User: What chemical problem does this site on Nodulation protein W from Alteromonadaceae pose for a nanobody?

Model: The binder must cover hydrophobic patches on helices, accommodate the charged groups around them, and pair with an adjoining C-terminal tail. All structures and binding effects here are computed and still await experimental testing.

User: Here is the target: MKNNQTESLSTSPMVHVVDDDEAVLDAVGMLLDSIGQRNTCYKDAQVFLEAYNSADFDNHNGCIMLDMRMPVISGIECQHRLEQMGCSMPIIFVTGHGDVPTAVEAMKQGAIEFIQKPFREQQLIDAIQKALQINLKSQKRIEKVQETQAKLKLLTNREVQILEAVVSGKANKVIAIELHLSQRTVEIHRAHVMEKMGVKSLAELVKIVIDASPTE

The starting nanobody, numbered sequentially rather than by an antibody scheme, is: QVQLVESGGGLVQAGGSLRLSCAASGRTSDIWANGWFRQAPGKEREIVGAISWLGIRTYYADSVRGRVTISRDYAQNTVYLQMNSLKPEDTAVYYCAAKTKVVLRIPPAEALYDYWGQGTQVTVSS

In silico complex, binder last:
């Protein structure tokens, strides 16, 4: 977070609307504006992917409404490229008539929903609100992980060795033998680790470290 | 910036073992995960396995599961790939990679890794 800035961009989600039909972009943009939802529209997947890779793109805070059929880069191909870039923003597909097998494949790859045209405005709003709830959970988890990572950077190499052994379930006596330390010295290092990590118990320590570790 | 240097490659007979090392330097405290990849001649680069920064989570590709182990030495900022029961099809250039940005899953795709080593050749003779 920058000094004296009010809030990070992560607290203000953006809806990214990607469709090659300008009338759809205008209608969806007006709908989102009418409910006070920040939105940005893109005329095709190439324009969106270029914006996504730019230095000032918002850090994964929002969701993507993505047309299934677009020239050059389809919605499915766009989804694949976003996944390869590590995008965690939820995707809502908007699809035309007859694309059910493709929509099923998109759901298997992590899209949260698809909506067939023509659609009711409330159906789109509900899908976006669901997507933004999923995004909020992801953003809060990322922030918590970043907080834990910042605390971990304060640990000395010895303290990291102690932390690894503790999270692996090793007793102080085992840690002392393996690291060639006295049990008292291990206890002192554990206390420093717990202080730097801001926790009051071994259980809390293990939990925050495991929760901050990436899953398989 | 993070710099990665692999070592330990070479020629080994089928059924043998080899341990590769990946020494990290620079801003190593920013590393969130490490991965090992390999590229056989004429093939796409593929993941061998990955390890989280603390080492409590690991991933191994099905093609090598049970034959490889990834471990980390924090004091030396080094990640190891222990390979056992080597086969001629394990012949490849092996690359070490590092991810520095926070992610919620161990990254299986090479595009997610920020820093790469130069690679080390492993050749398994029949």
């Amino acid at each position: 977070m920058k000094n004296n800035q009010t809030e990070s961009l992560s607290t203000s989600p953006m809806v990214h609307v990607v469709d090659d039909d300008e009338a759809v972009l205008d209608a969806v943009g007006m709908l989102l504006d009418s409910i006070g939802q920040r939105n940005t529209c893109y005329k095709d997947a190439q324009v969106f992917l270029e914006a996504y890779n730019s230095a000032d793109f918002d850090n994964h805070n929002g969701c993507i409404m993505l047309d299934m059929r677009m020239p050059v880069i389809s919605g499915i191909e766009c989804q694949h490229r976003l996944e390869q870039m590590g995008c965690s923003m939820p995707i809502i597909f908007v699809t035309g008539h007859g694309d059910v097998p493709t929509a099923v494949e998109a759901m298997k790859q992590g899209a949260i929903e698809f909506i067939q045209k023509p659609f009711r405005e409330q159906q789109l709003i509900d899908a976006i609100q669901k997507a933004l709830q999923i995004n909020l959970k992801s953003q809060k988890r990322i922030e918590k992980v970043q907080e834990t990572q910042a605390k971990l950077k304060l640990l000395t190499n010895r303290e990291v060795q102690i932390l690894e052994a503790v999270v692996s379930g090793k007793a102080n006596k085992v840690i002392a033998i393996e690291l060639h330390l006295s049990q008292r010295t291990v206890e002192i290092h554990r206390a420093h680790v717990m202080e730097k990590m801001g926790v009051k118990s071994l259980a809390e320590l293990v939990k925050i470290v495991i929760d901050a570790s990436p899953t398989e | 910036q993070v710099q990665l240097v692999e070592s330990g490659g070479g020629l080994v007979q089928a059924g043998g073992s080899l341990r590769l090392s990946c020494a990290a330097s620079g801003r190593t405290s920013d590393i969130w995960a490490n991965g090992w990849f390999r590229q056989a001649p004429g093939k796409e680069r593929e993941i061998v396995g990955a390890i989280s920064w603390l080492g409590i989570r690991t991933y191994y590709a099905d093609s090598v599961r049970g034959r490889v182990t990834i471990s980390r030495d924090y004091a030396q900022n080094t990640v190891y790939l222990q390979m056992n029961s080597l086969k001629p099809e394990d012949t490849a250039v092996y690359y070490c990679a590092a991810k520095t940005k926070v992610v919620l899953r161990i990254p299986p795709a090479e595009a997610l890794y920020d820093y790469w080593g130069q690679g080390t050749q492993v050749t398994v003779s029949s």

What happens with D30Y, T58S, L104M and I106F? Binder Asp30 forms a salt bridge with target Lys153, and Thr58 grazes Glu216. In CDR3, Leu104 lies against target Arg141 and Ile142, Ile106 against Pro214, and both hydrogen-bond to Thr215 through their backbones.

Model: This variant is predicted to bind worse. It has no reliable pose, and the mutations cannot be judged separately.

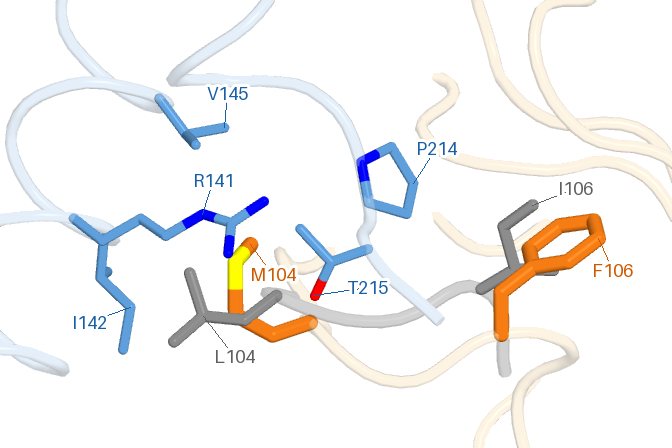
L104M and I106F near target Ile142, Pro214 and Thr215, with old side chains gray, new ones orange and target residues blue. These views use one predicted model apiece and draw its polar contacts as dashes; the text follows the consensus of the predictions, so the two can differ.

User: What about R57S? In CDR2, Arg57 only brushes target Ile210, Ser213 and Pro214.

Model: Predicted binding is essentially unchanged, so the starting design stays. Ser57 hydrogen-bonds to the backbone of target Pro214, without evident net benefit.

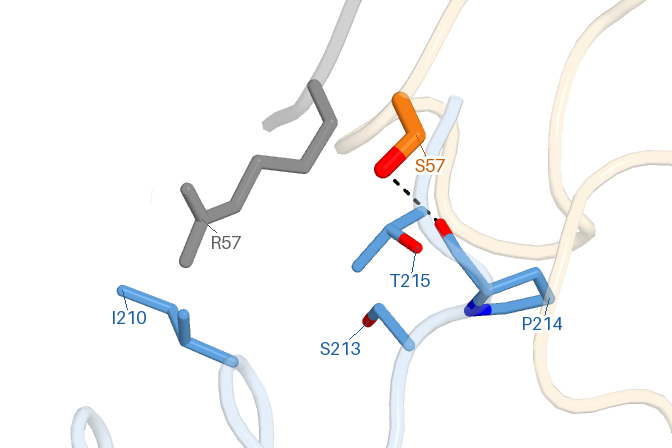
R57S beside target Ser213 and Pro214.

User: And V103Y with R105Y? Both CDR3 residues skim target Pro214, and Arg105 also skims Thr215 and Glu216.

Model: The pair is disfavored by the calculation, and its placement is uncertain. Two aromatic rings may crowd the stretch that pairs with the tail.

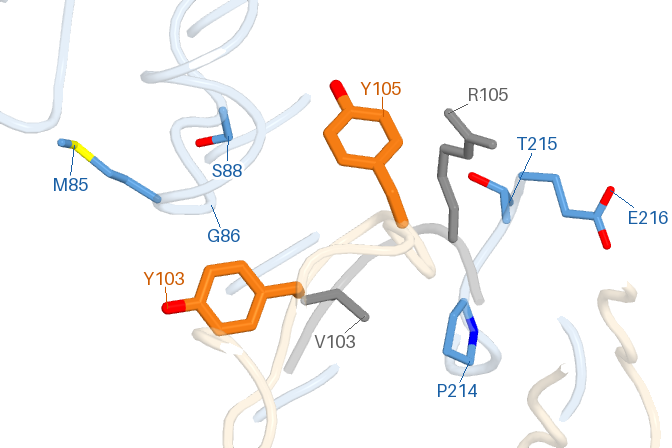
V103Y and R105Y near target Pro214, Thr215 and Glu216.

User: What does L104V do alone, given Leu104's contacts with target Arg141, Ile142 and Thr215?

Model: It gives a poorer predicted binder, with no dependable pose. Valine is shorter and branches next to the backbone, so it may fail to reach the helix while the backbone holds the tail.

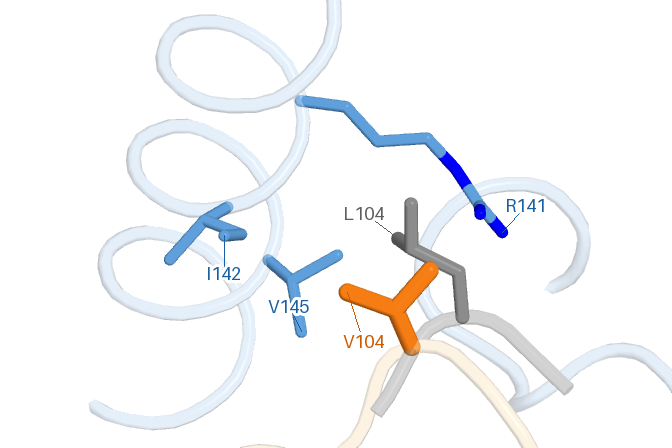
L104V facing target Arg141, Ile142 and Val145.

User: How do I56D and T100I fare? Binder Ile56 rests on target Val167, Ile210 and Ser213, while Thr100 grazes Gln149.

Model: The pair is computed to be roughly neutral and is not kept. Asp56 hydrogen-bonds to target Ser213, and the backbone of Ile100 to Gln149. Binder Trp53 gains packing, but Asp30 loses its salt bridge, so gains and losses may cancel.

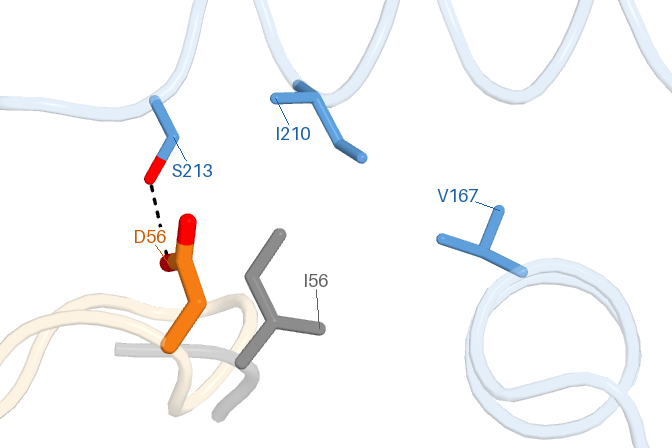
I56D near target Val167, Ile210 and Ser213.

User: What about L54R? CDR2's Leu54 sits against target Leu163 and Glu164.

Model: It is computed to be strongly unfavorable, leaving no trustworthy pose. Although Glu164 offers an opposite charge, the surroundings are largely hydrophobic, and burying arginine there is probably costly.

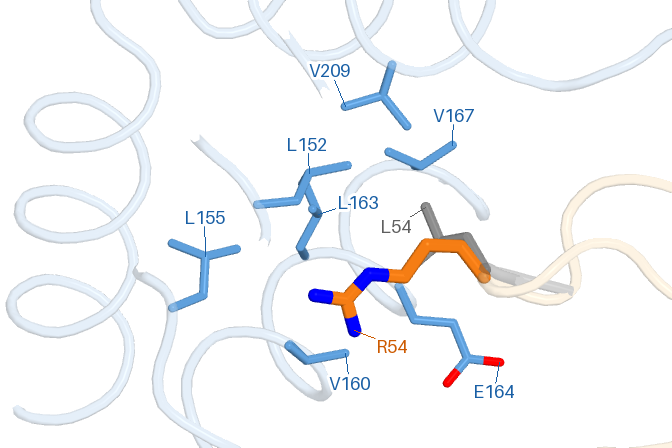
L54R, laid onto the earlier design's pose, among target Leu152, Leu163, Glu164 and Val167.

User: Consider S29G, R57S, A109P and A111N together. Binder Ser29 brushes target Lys153, Arg57 the tail, and Ala111 Gln84, while Ala109 has no steady partner.

Model: This variant is predicted to bind better and becomes the best design so far. Ser57 hydrogen-bonds to and lies against target Pro214, and Pro109 settles on Gln84. Gly29 and Asn111 remain marginal contacts. Proline may also stiffen CDR3. R57S alone is neutral, so the gain presumably involves the other mutations.

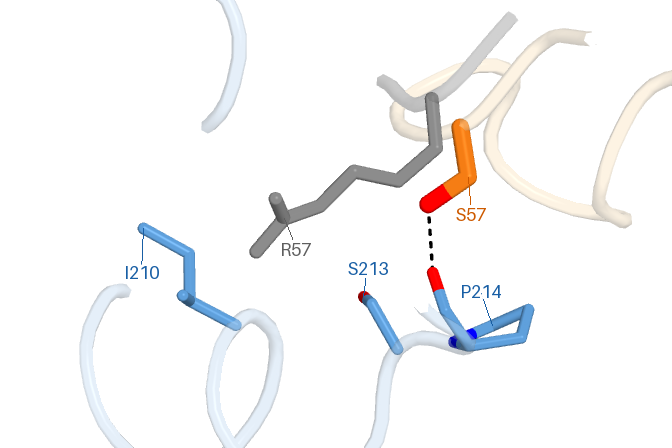
R57S near target Ile210, Ser213 and Pro214.

User: From that design, what does I106P do? Ile106 covers target Pro214 and Thr215 and shares a backbone hydrogen bond with Thr215.

Model: It is predicted to bind much worse. The pose shifts, Pro106 meets target Glu216, and binder Ser52 and Ser57 lose Pro214. Proline has no backbone NH and restricts the chain's shape, which probably disrupts pairing with the tail.

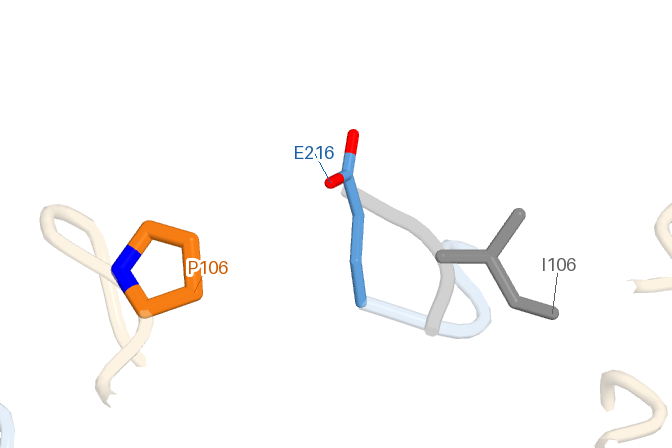
I106P beside target Glu216, with the old binder laid onto the new pose.

User: And I56L with L112P? Binder Ile56 now contacts target Val167, and Leu112 contacts Met85.

Model: The calculation disfavors this pair. Leu56 retains Val167, but Pro112 has no lasting contact. Losing the Met85 packing is a plausible cause, though neither mutation is isolated.

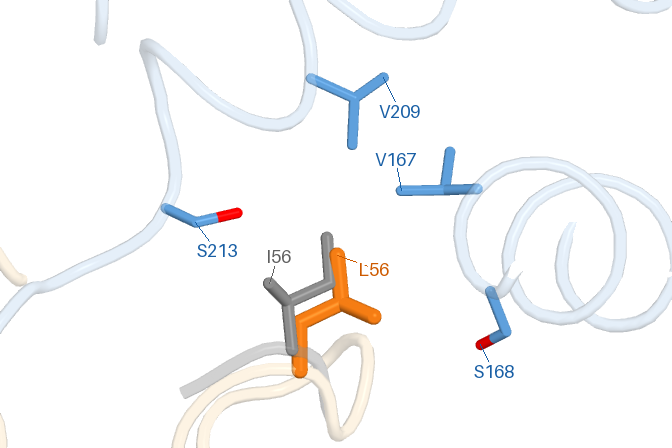
I56L near target Val167, Val209 and Ser213.

User: What about R105I and P109V? Binder Arg105 lightly touches target Pro214 and Thr215, and Pro109 leans on Gln84.

Model: The result is a far poorer predicted binder whose pose is unresolved. Either mutation might reshape CDR3, but there are no reliable contacts to show how.

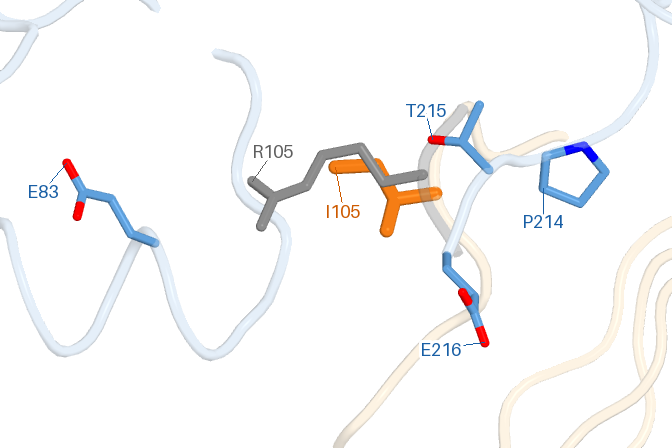
R105I near target Glu83, Pro214, Thr215 and Glu216.

User: How does W53K fare? CDR2's Trp53 lies on target Leu152 and Val160.

Model: It is computed to be favorable and joins the best design so far. Lys53 keeps Leu152, presumably through its hydrocarbon stem. Binder Trp32, Ile56 and Ile106 gain target Ala212, Val209 and Glu216 respectively, while Leu54 loses Glu164. The slimmer side chain may let its neighbors settle.

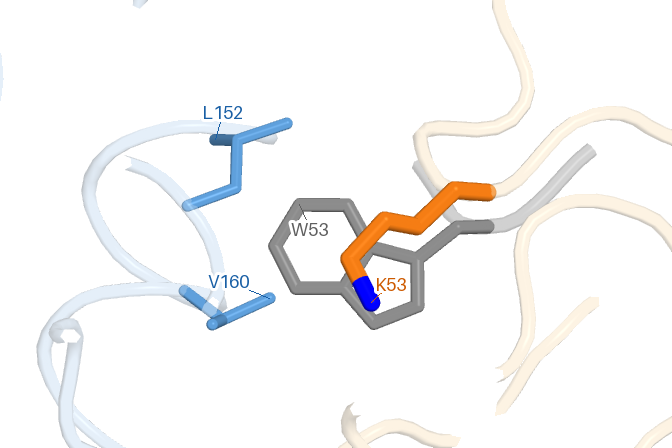
W53K beside target Leu152 and Val160.

User: What about G29D with S57Y? Binder Gly29 grazes target Lys153, and Ser57 holds Pro214 by packing and a hydrogen bond.

Model: The pair is strongly disfavored by the calculation, with no credible pose. Tyrosine probably cannot reproduce serine's short-range bond, though Asp29 may contribute too.

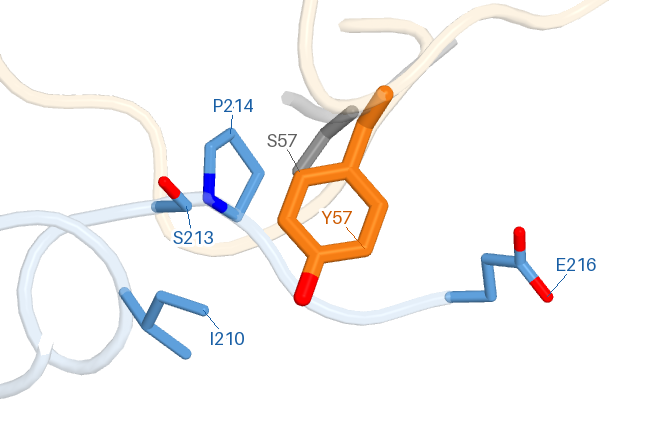
S57Y near target Ile210, Ser213 and Pro214.

User: And S57Y with L104M, replacing the serine on target Pro214 and the leucine on Arg141 and Ile142?

Model: This variant is predicted to bind far worse and also lacks a clear pose. Sharing S57Y with the previous variant casts suspicion on tyrosine, but flexible methionine may also fit the helix less well than leucine.

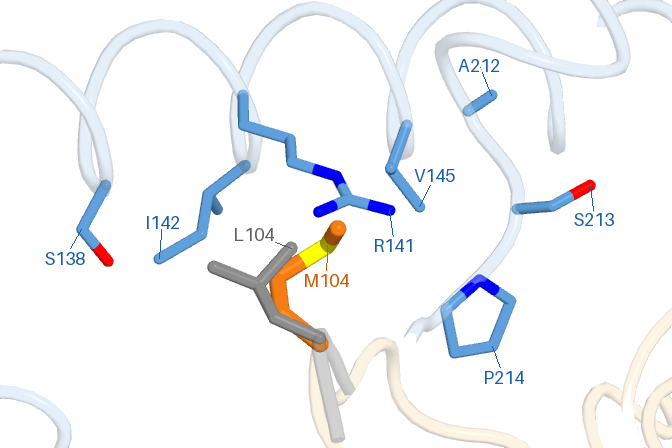
L104M near target Arg141, Ile142 and Val145.

User: What do I56V and T100N do? Binder Ile56 now spans target Val167, Val209, Ile210 and Ser213, and Thr100's backbone hydrogen-bonds to Gln149.

Model: They are computed to be very unfavorable. Val56 keeps only Ser213, and Asn100 merely brushes Gln149. Losing packing and a hydrogen bond together may explain this, since the earlier Asp56 variant gains bonds at both positions and holds level.

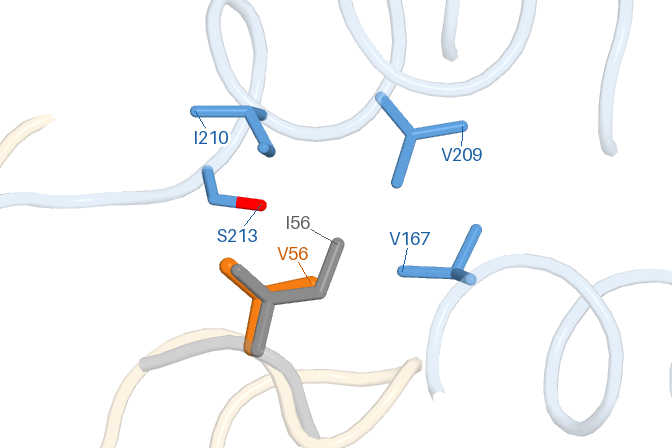
I56V facing target Val167, Val209, Ile210 and Ser213.

User: What about G29S and W32L in CDR1? Gly29 skims target Lys153, and Trp32 covers Val145, Gln149, Leu152 and Ala212.

Model: This variant is a better predicted binder, and both mutations are kept. The restored Ser29 stays peripheral, while Leu32 rests on target Gln149 and Lys153. Binder Leu54 gains Leu152 and Glu164, and Tyr74's backbone hydrogen-bonds to Asn157. Asp30's salt bridge and the Val209 contacts disappear. Removing the bulky ring may let the binder reseat, though W32L is not isolated.

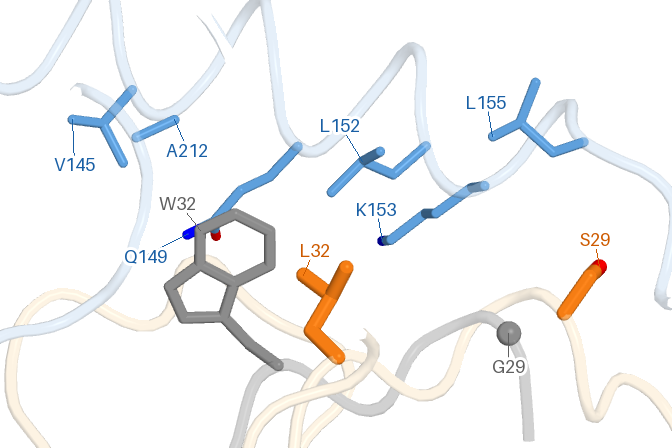
W32L and G29S near target Gln149, Leu152, Lys153 and Leu155.

User: Which design is best overall?

Model: The one carrying W32L, W53K, R57S, A109P and A111N. It is predicted to bind far better than the start, with a confidently modelled interface: QVQLVESGGGLVQAGGSLRLSCAASGRTSDILANGWFRQAPGKEREIVGAISKLGISTYYADSVRGRVTISRDYAQNTVYLQMNSLKPEDTAVYYCAAKTKVVLRIPPPENLYDYWGQGTQVTVSS

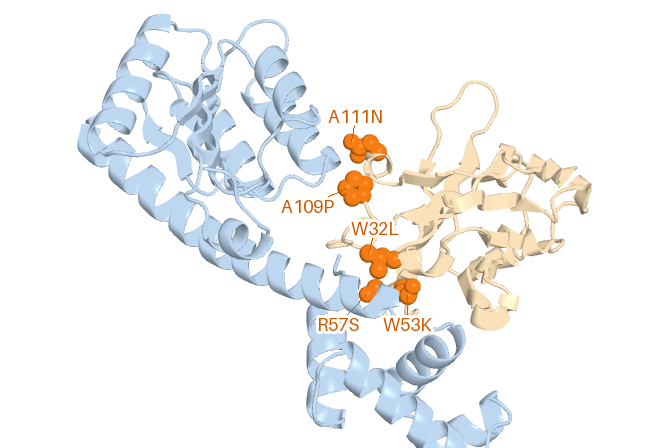
The final complex, with the target pale blue, the binder pale orange and side chains that differ from the start as orange spheres.

User: So what does this target want from a binder?

Model: The predictions favor a CDR3 whose backbone pairs with target Thr215 through Leu104 and Ile106, with Leu104 reaching Ile142 and Val145, and Pro109 on Gln84. In CDR2, they favor Leu54 against target Leu152 and Leu163, Ile56 against Val167 and Ile210, and small Ser52 and Ser57 at Pro214. Framework Tyr74 covers target Val160. Side chains slimmer than tryptophan appear to suit binder positions 32 and 53, and Asp30's salt bridge seems dispensable.

They disfavor arginine at binder position 54, valine at 104 and proline at 106. Tyrosine at 57, methionine at 104, valine at 56, proline at 112 and aromatic rings at 103 and 105 also look risky, though that evidence comes only from combined mutations.